The target was CysQ, a 3'(2'),5'-bisphosphate nucleotidase from Cellvibrionales. Its site was a mostly helical surface, with a hydrophobic patch bordered by polar and charged side chains.

Target sequence: MVKGNNMDWKLMNSVLEIVSAAGESILQIYQSQDFDLRKKNDGTPLTCADLLAHQIILDGLKKLEPKTPILSEESKEIDSTVRAFWKRYWLVDPLDGTSEFLDRNGEFSVNVALIESHRPIMGVVHIPEKGTTYFGGSNAGAYKRDSLGQREITCRSVASVSKGNIPMVVMMSRRHGDTKAIELVERIKRLIGPCKVVNVGSSIKICMIAEGKADLYPRLSTTCEWDTAAAQAVLEAAGGAIFDKEMKVLGYNTKTDLKNPFFYAIGDTDFDWSRILL

Starting binder, a 93-residue minibinder: MKKRKFKEYNFEVNGKKVSLFVFFSEDNDKKPLGLPTNKEDDGTITVYAIVDDEKFNEKYGKDGQAVHSFDVPNESSVEEIIEIVKEKIKKLD

Predicted starting complex, target first:
């Protein structure tokens, strides 16, 4: 008997192809010879990459599921009273990591999530510059696809950290001056054991927890729902969780605005995070 | 899963600079490729164009944006696609 046959793998494979195509459109702009000239004039390479990826994703998703609404960062605002009736919709960030795109460090991603009943049940996070794709969904597991092939991924246990054998790995954005995150790292060192900080851009941080390369991501600054939904689906499928300071799992399209509370993403759900989180 | 290449072609239509973007499979860079479609598709592929003309984009672009999509026959060559897109832009303008 096939456990967890809730995933529509034909749909997932089509979404993977659409997201890959959007990623190739971003790479064309990213690698163009006139990128720096157009960037100086008006930021045109970022605008073109965002809009092209957005349109490719919308066209692809409309062909796959014509009646399913699409909410994208690049879309005109949709009235919260209209979207409040959506039970099933696509949530899209065509290009997450605009600073990383402009700085040309490759740490930008394409994000597509399927939301059902305020929860992300399917997610795809594609990193065009590396050709790496994370994907997963409810009762289907989480996967990483790259040049080495495709493999299932899971979060790691922090039991070895508690024993002092390996450091806890804390993901952070590339910004400086997050005093609360620094304070959290010092609490971990005092209460648990060795701690290493790794800085990466975009939703890649959450995916690194999903594949067992990191343990915690404290996001103590503003994000929008399209920044987290796809990676949350991957992380949850890998056994992890994302929650606010009241330990409430992040929900989607439950408010007038589309801003997330500050959150923590974790891999080991059996560990008592409430003892160390702020 | 098909890997794709995305190529850019530049031309002018009625004084407007147009950048046309077309997908190809990685192993056949001479035959344009579409995205996944519903079962009842009409035998077309979608291509994308950036039009450098604010007036055109305000009137015909989604939310006034510079990116436009066009459906072309799925057996079209690049040269045929360019001419189809030129004609579609001319008819709108």
């Amino acid at each position: 008997m096939v456990k967890g046959n809730n995933m529509d793998w034909k749909l997932m494979n089509s979404v993977l192809e659409i997201v890959s195509a959007a990623g190739e459109s971003i790479l064309q702009i990213y690698q163009s010879q006139d990128f720096d000239l157009r960037k100086k004039n008006d930021g045109t390479p970022l605008t073109c990459a965002d809009l092209l990826a957005h349109q490719i994703i919308l066209d692809g998703l409309k062909k796959l599921e014509p009646k399913t609404p699409i909410l994208s960062e690049e879309s005109k605002e949709i009235d919260s009273t209209v979207r409040a009736f959506w039970k099933r919709y696509w949530l899209v960030d065509p290009l997450d990591g605009t600073s990383e795109f402009l700085d040309r460090n490759g740490e930008f991603s394409v994000n597509v999530a399927l939301i059902e009943s305020h929860r992300p049940i399917m997610g795809v996070v594609h990193i065009p510059e590396k050709g790496t794709t994370y994907f997963g969904g409810s009762n289907a597991g989480a996967y990483k696809r790259d040049s080495l092939g495709q493999r299932e991924i899971t979060c790691r246990s922090v039991a070895s950290v508690s024993k002092g054998n390996i450091p806890m790995v804390v993901m952070m954005s590339r910004r400086h001056g997050d005093t609360k995150a620094i304070e959290l790292v010092e609490r971990i060192k005092r209460l648990i054991g060795p701690c290493k900080v790794v800085n990466v851009g975009s939703s890649i941080k959450i995916c690194m927890i999903a594949e067992g390369k990191a343990d915690l991501y404290p996001r103590l600054s503003t994000t929008c729902e399209w920044d987290t939904a796809a990676a949350q689906a991957v992380l949850e499928a890998a056994g992890g969780a994302i929650f606010d300071k009241e330990m409430k799992v992040l929900g989607y399209n439950t408010k007038t605005d589309l801003k997330n509370p500050f959150f923590y993403a974790i891999g080991d759900t059996d560990f008592d995070w409430s003892r160390i989180l702020l | 899963m098909k890997k794709r290449k995305f190529k850019e072609y530049n031309f002018e239509v009625n004084g407007k600079k147009v950048s046309l973007f077309v997908f190809f499979s990685e192993d056949n860079d001479k035959k344009p490729l579409g995205l996944p479609t519903n079962k009842e598709d009409d035998g077309t592929i979608t291509v994308y164009a950036i039009v450098d003309d604010e007036k055109f984009n305000e009137k015909y672009g989604k939310d006034g944006q510079a990116v436009h999509s066009f459906d072309v026959p799925n057996e079209s060559s690049v040269e045929e696609i360019i001419e189809i897109v030129k004609e579609k832009i001319k008819k709108l303008d």

All structures and outcomes here came from computation, and no affinity was measured. Edits always refer to the binder, and each mutant was built on the best design so far, called the baseline.

R4E, E8D and S69V together were computed to be strongly unfavorable. Binder R4, on the first strand, had formed a salt bridge with target E17, while E8 and S69 only grazed the target. The mutant could not be placed reliably. A glutamate facing E17 may have turned attraction into repulsion, though that edit was not tested alone.

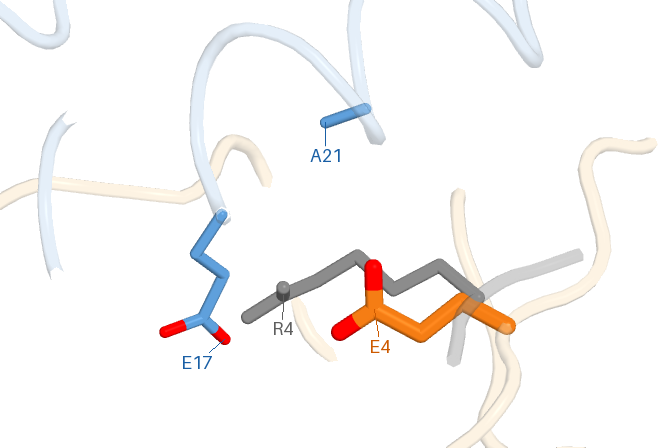
R4E overlaid on the baseline pose near target E17 and A21, with the old side chain gray, the new one orange and target residues blue. These views use one predicted model apiece and draw its polar contacts as dashes; the description keeps to bonds found in a majority of the models.

With F21N, S69D and D71R, predicted binding was much weaker. Binder F21, on the second strand, had rested against target Q28, I29 and L52, whereas the other two positions had little or no contact. No dependable pose emerged, but a small, polar asparagine would plausibly cover I29 and L52 poorly.

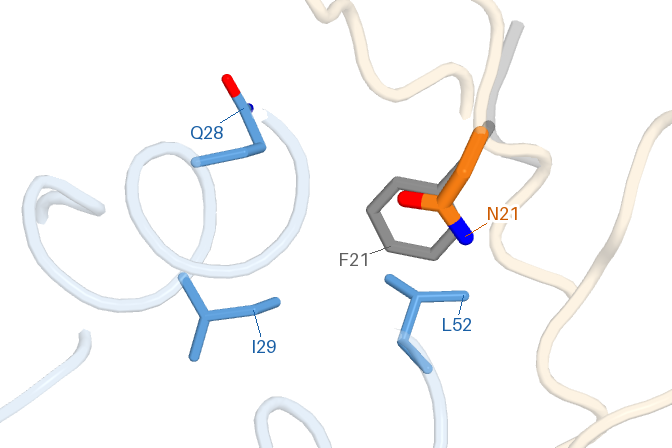
F21N overlaid on the baseline pose, with target Q28, I29 and L52.

Predicted affinity decreased sharply for M1I, L35I and Y48L. Binder M1 had touched target L16 and E17, and loop residue L35 had touched target I56. Binder Y48, on the third strand, had lain across target L52, Q55 and I56 and hydrogen-bonded to D59, a bond leucine cannot make. The mutant's placement was too uncertain to separate the edits.

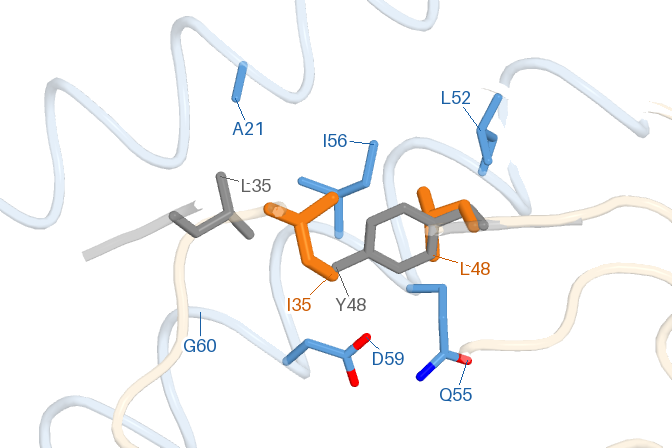
Y48L and L35I overlaid on the baseline pose, with target A21, L52, Q55, I56, D59 and G60.

F6L with N38P left predicted binding about the same, and neither was kept. On the first strand, leucine retained the ring's contacts with target S25 and Q28 but lost E24, L52 and I56. The loop proline still touched target L64 but gave up the hydrogen bond to the K63 backbone. Either these contacts were dispensable or something offset their loss.

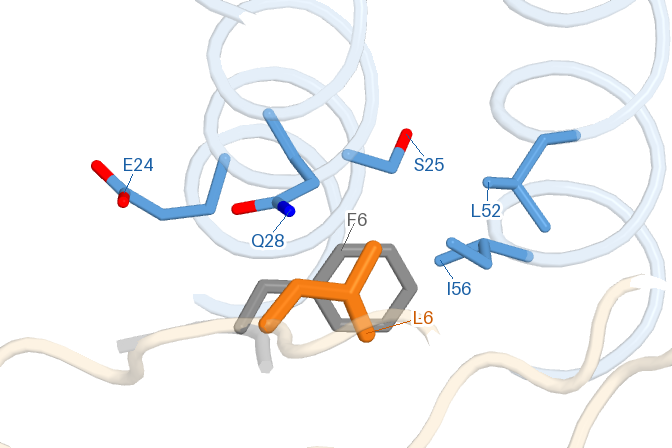
F6L beside target E24, S25, Q28, L52 and I56.

L35F alone was predicted to destabilize the complex. The larger side chain reached beyond target I56 to A21, D59 and G60. Meanwhile, binder F6 lost target L52, binder F23 lost I56, and binder P36 lost I18. In this background, the ring seemed to gain contacts at its neighbors' expense.

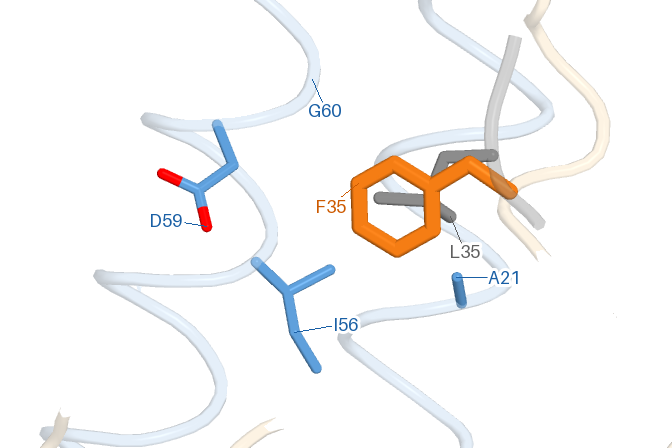
L35F with target A21, I56, D59 and G60.

The combination of F6Y, L35I and D71Y was computed to be highly unfavorable. Binder Y6 kept most of the phenylalanine's partners except target I56, and I35 shifted from I56 to D59. Position 71 stayed clear of the target, and binder T46 lost its hydrogen bond to target K63. Poorer coverage of the hydrophobic I56 may have contributed.

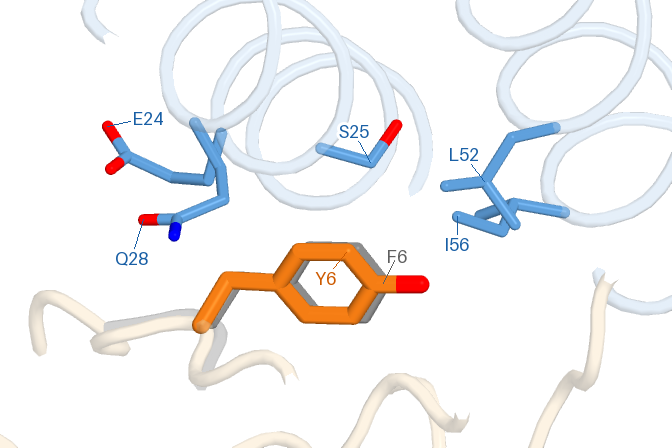
F6Y among target E24, S25, Q28, L52 and I56.

Predicted affinity increased with N38D and A66G, and this mutant became the baseline. Binder D38 traded the asparagine's backbone hydrogen bond for a salt bridge with target K63, while loop position 66 had no stable contact before or after. A close approach between binder K62 and target K62 also disappeared. Better charge pairing was a reasonable explanation, although the glycine could have helped the loop adjust.

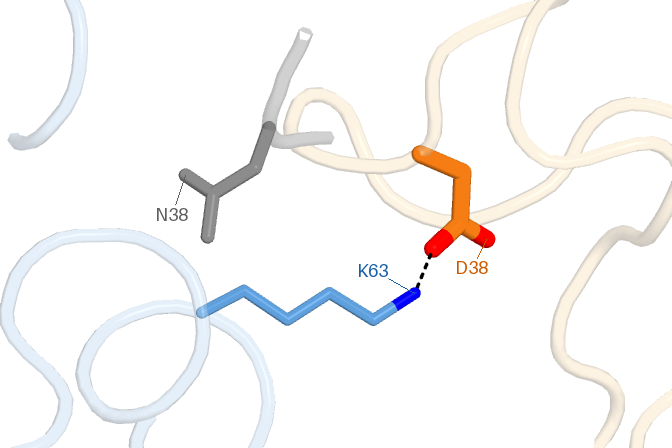
N38D beside target K63, with the old binder overlaid on the new pose.

P36H, T46D and D63K made predicted binding far weaker. Binder P36 had contacted target E17 and A21, T46 had lain near target D59 and K63, and binder D63 had touched target K76. The model gave no trustworthy arrangement. New like-charge pairs with target D59 and K76 were possible causes, as was losing the proline's rigidity.

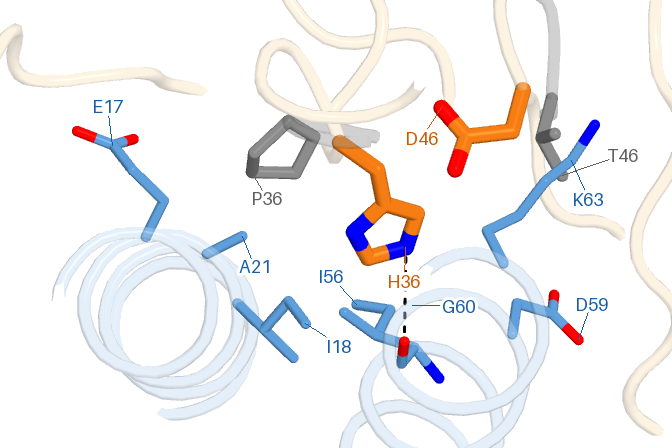
P36H and T46D with target E17, I18, A21, I56, D59, G60 and K63.

R4T, K62Q and G64P were predicted to destabilize the complex severely. Position 4 only brushed target E24 in both this baseline and the mutant. Binder Q62 made less contact with target Q55 than the lysine had, and position 64 remained off the interface. Elsewhere, binder M1 left target L16 and E17, and F6 exchanged Q28 for I56. Proline may have strained the loop, but these shifts could not be traced to one edit.

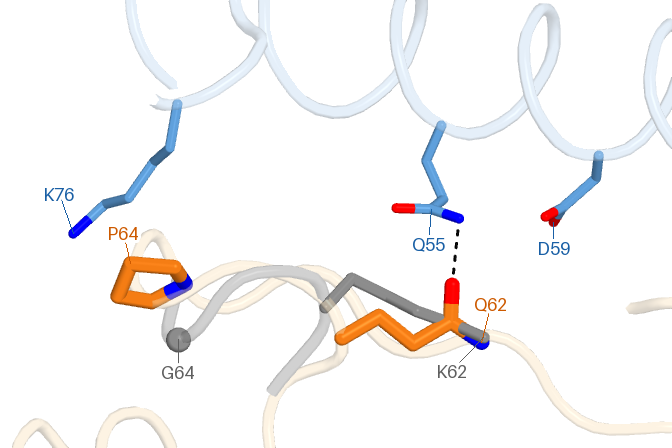
G64P and K62Q near target Q55, D59 and K76.

A large decrease in predicted affinity followed F6D, T46R and V67W. Binder F6 had touched target E24, S25, Q28 and L52, T46 had been peripheral, and V67, on the fourth strand, had sat against target L51 and Q55. With no reliable pose, repulsion between the aspartate and target E24 and crowding by the tryptophan remained conjectures.

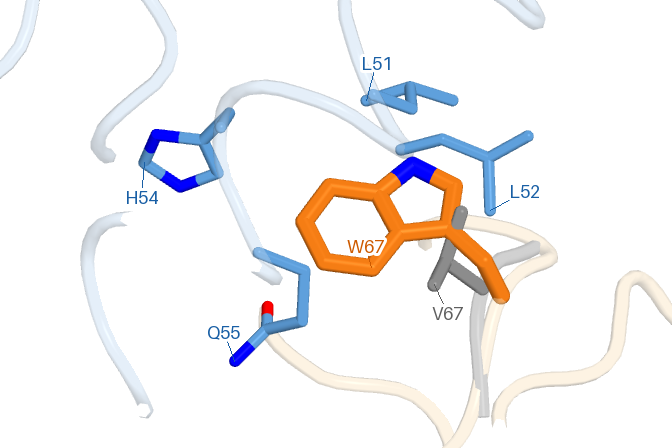
V67W overlaid on the baseline pose, with target L51, L52, H54 and Q55.

F6M on its own was computed to be favorable and was carried forward. Methionine kept target S25 and Q28 but released E24 and L52, and neighboring binder K5 gained a salt bridge with E24. The flexible side chain may have allowed that pairing. Its own contacts did not explain the gain, since leucine had touched the same residues in a mutant with no net change.

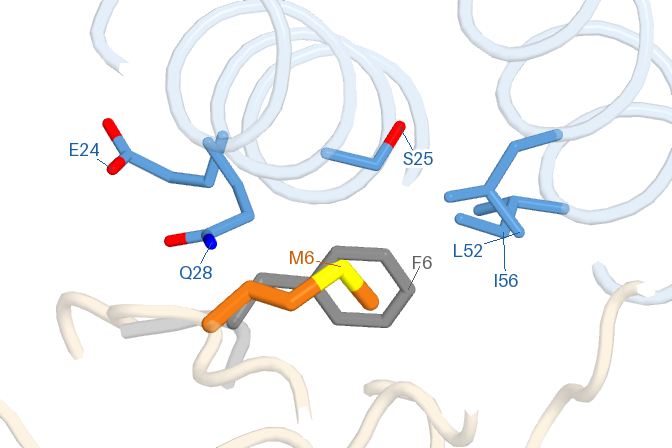
F6M with target E24, S25, Q28, L52 and I56.

Predicted binding was stronger with E8Q, K30E and L35F, which all entered the baseline. Binder E8 had merely touched target Q28, whereas glutamine, able to donate hydrogen bonds, formed them with Q28 and S32. Position 30 stayed away from the target. Binder F35 kept target I56, dropped D59 and added I18, A21 and G60, and the salt bridge from binder R4 to target E17 returned. Because L35F alone had been computed to be unfavorable earlier, it either suited this background better or was outweighed by the accompanying edits.

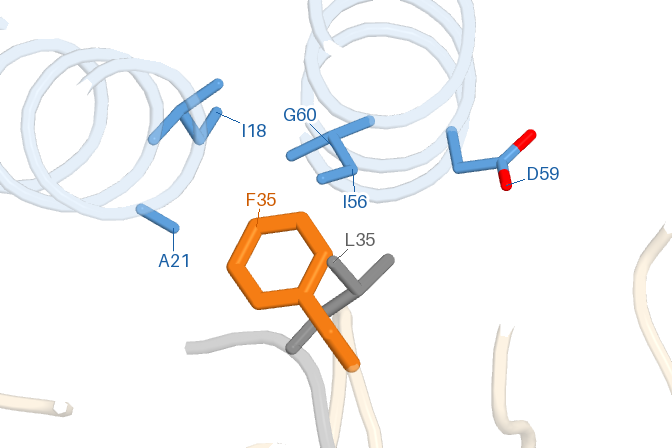
L35F with target I18, A21, I56, D59 and G60.

For S19G with F21Y, predicted affinity decreased. Glycine removed a faint second-strand contact with target D34, while tyrosine kept Q28, I29 and L52. Binder R4 lost its salt bridge to target E17, and binder Q8 its hydrogen bond to Q28. The added hydroxyl or a more flexible strand may have disturbed these polar contacts.

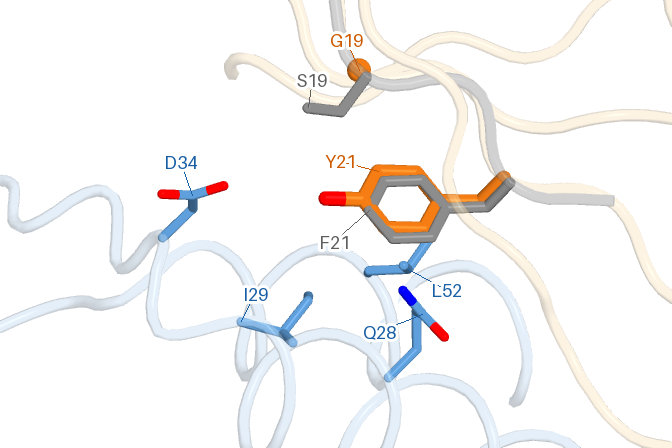
F21Y and S19G near target Q28, I29, D34 and L52.

R4Q, K7N and P36R were computed to be very unfavorable. Binder Q4 lacked the arginine's salt bridge to target E17 and only skimmed E24, while position 7 remained marginal beside Q28. Binder P36 had rested on target D59 and K63, but the arginine just grazed E17. Both the lost charge pair and the altered loop could have mattered.

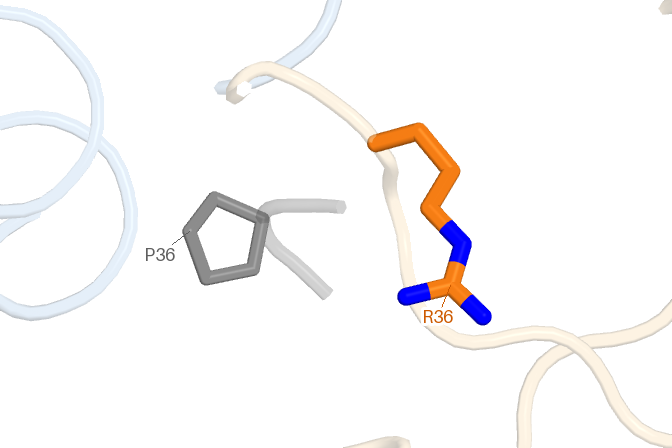
P36R, with the old binder overlaid on the new pose and no target residue close enough to draw.

The best design overall carried F6M, E8Q, K30E, L35F, N38D and A66G. Its interface was modelled confidently, and its predicted binding was far stronger than that of the start.

Final sequence: MKKRKMKQYNFEVNGKKVSLFVFFSEDNDEKPLGFPTDKEDDGTITVYAIVDDEKFNEKYGKDGQGVHSFDVPNESSVEEIIEIVKEKIKKLD

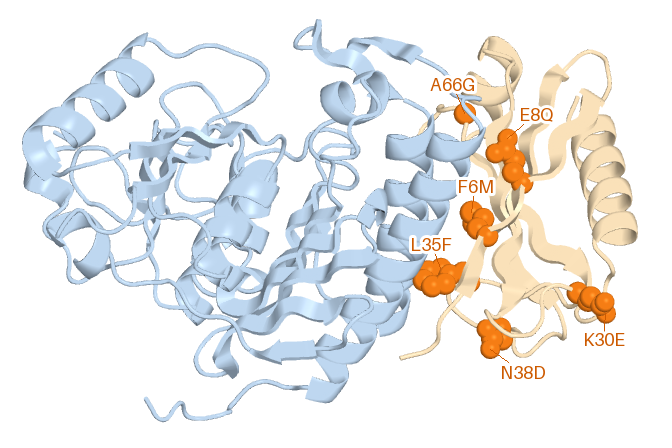
The final complex, with the target pale blue, the binder pale orange and side chains that differ from the start as orange spheres.

The predictions favored covering the target's hydrophobic patch, including I29, L51, L52 and I56, with binder F21, F23, I50 and V67, plus Y48, whose hydroxyl also reached target D59. At the rim, they favored arginine at binder position 4 facing target E17, flexible methionine at 6, and a hydrogen-bonding amide at 8 facing target Q28 and S32. Aspartate at 38 accompanied a gain, though its salt bridge was not among the final contacts, and phenylalanine at 35 was accepted only alongside other edits. The changes to avoid were replacing binder R4, P36 or Y48, adding polarity at 21, putting isoleucine at 35 and placing like charges face to face, although all these warnings rested on mutants with several edits.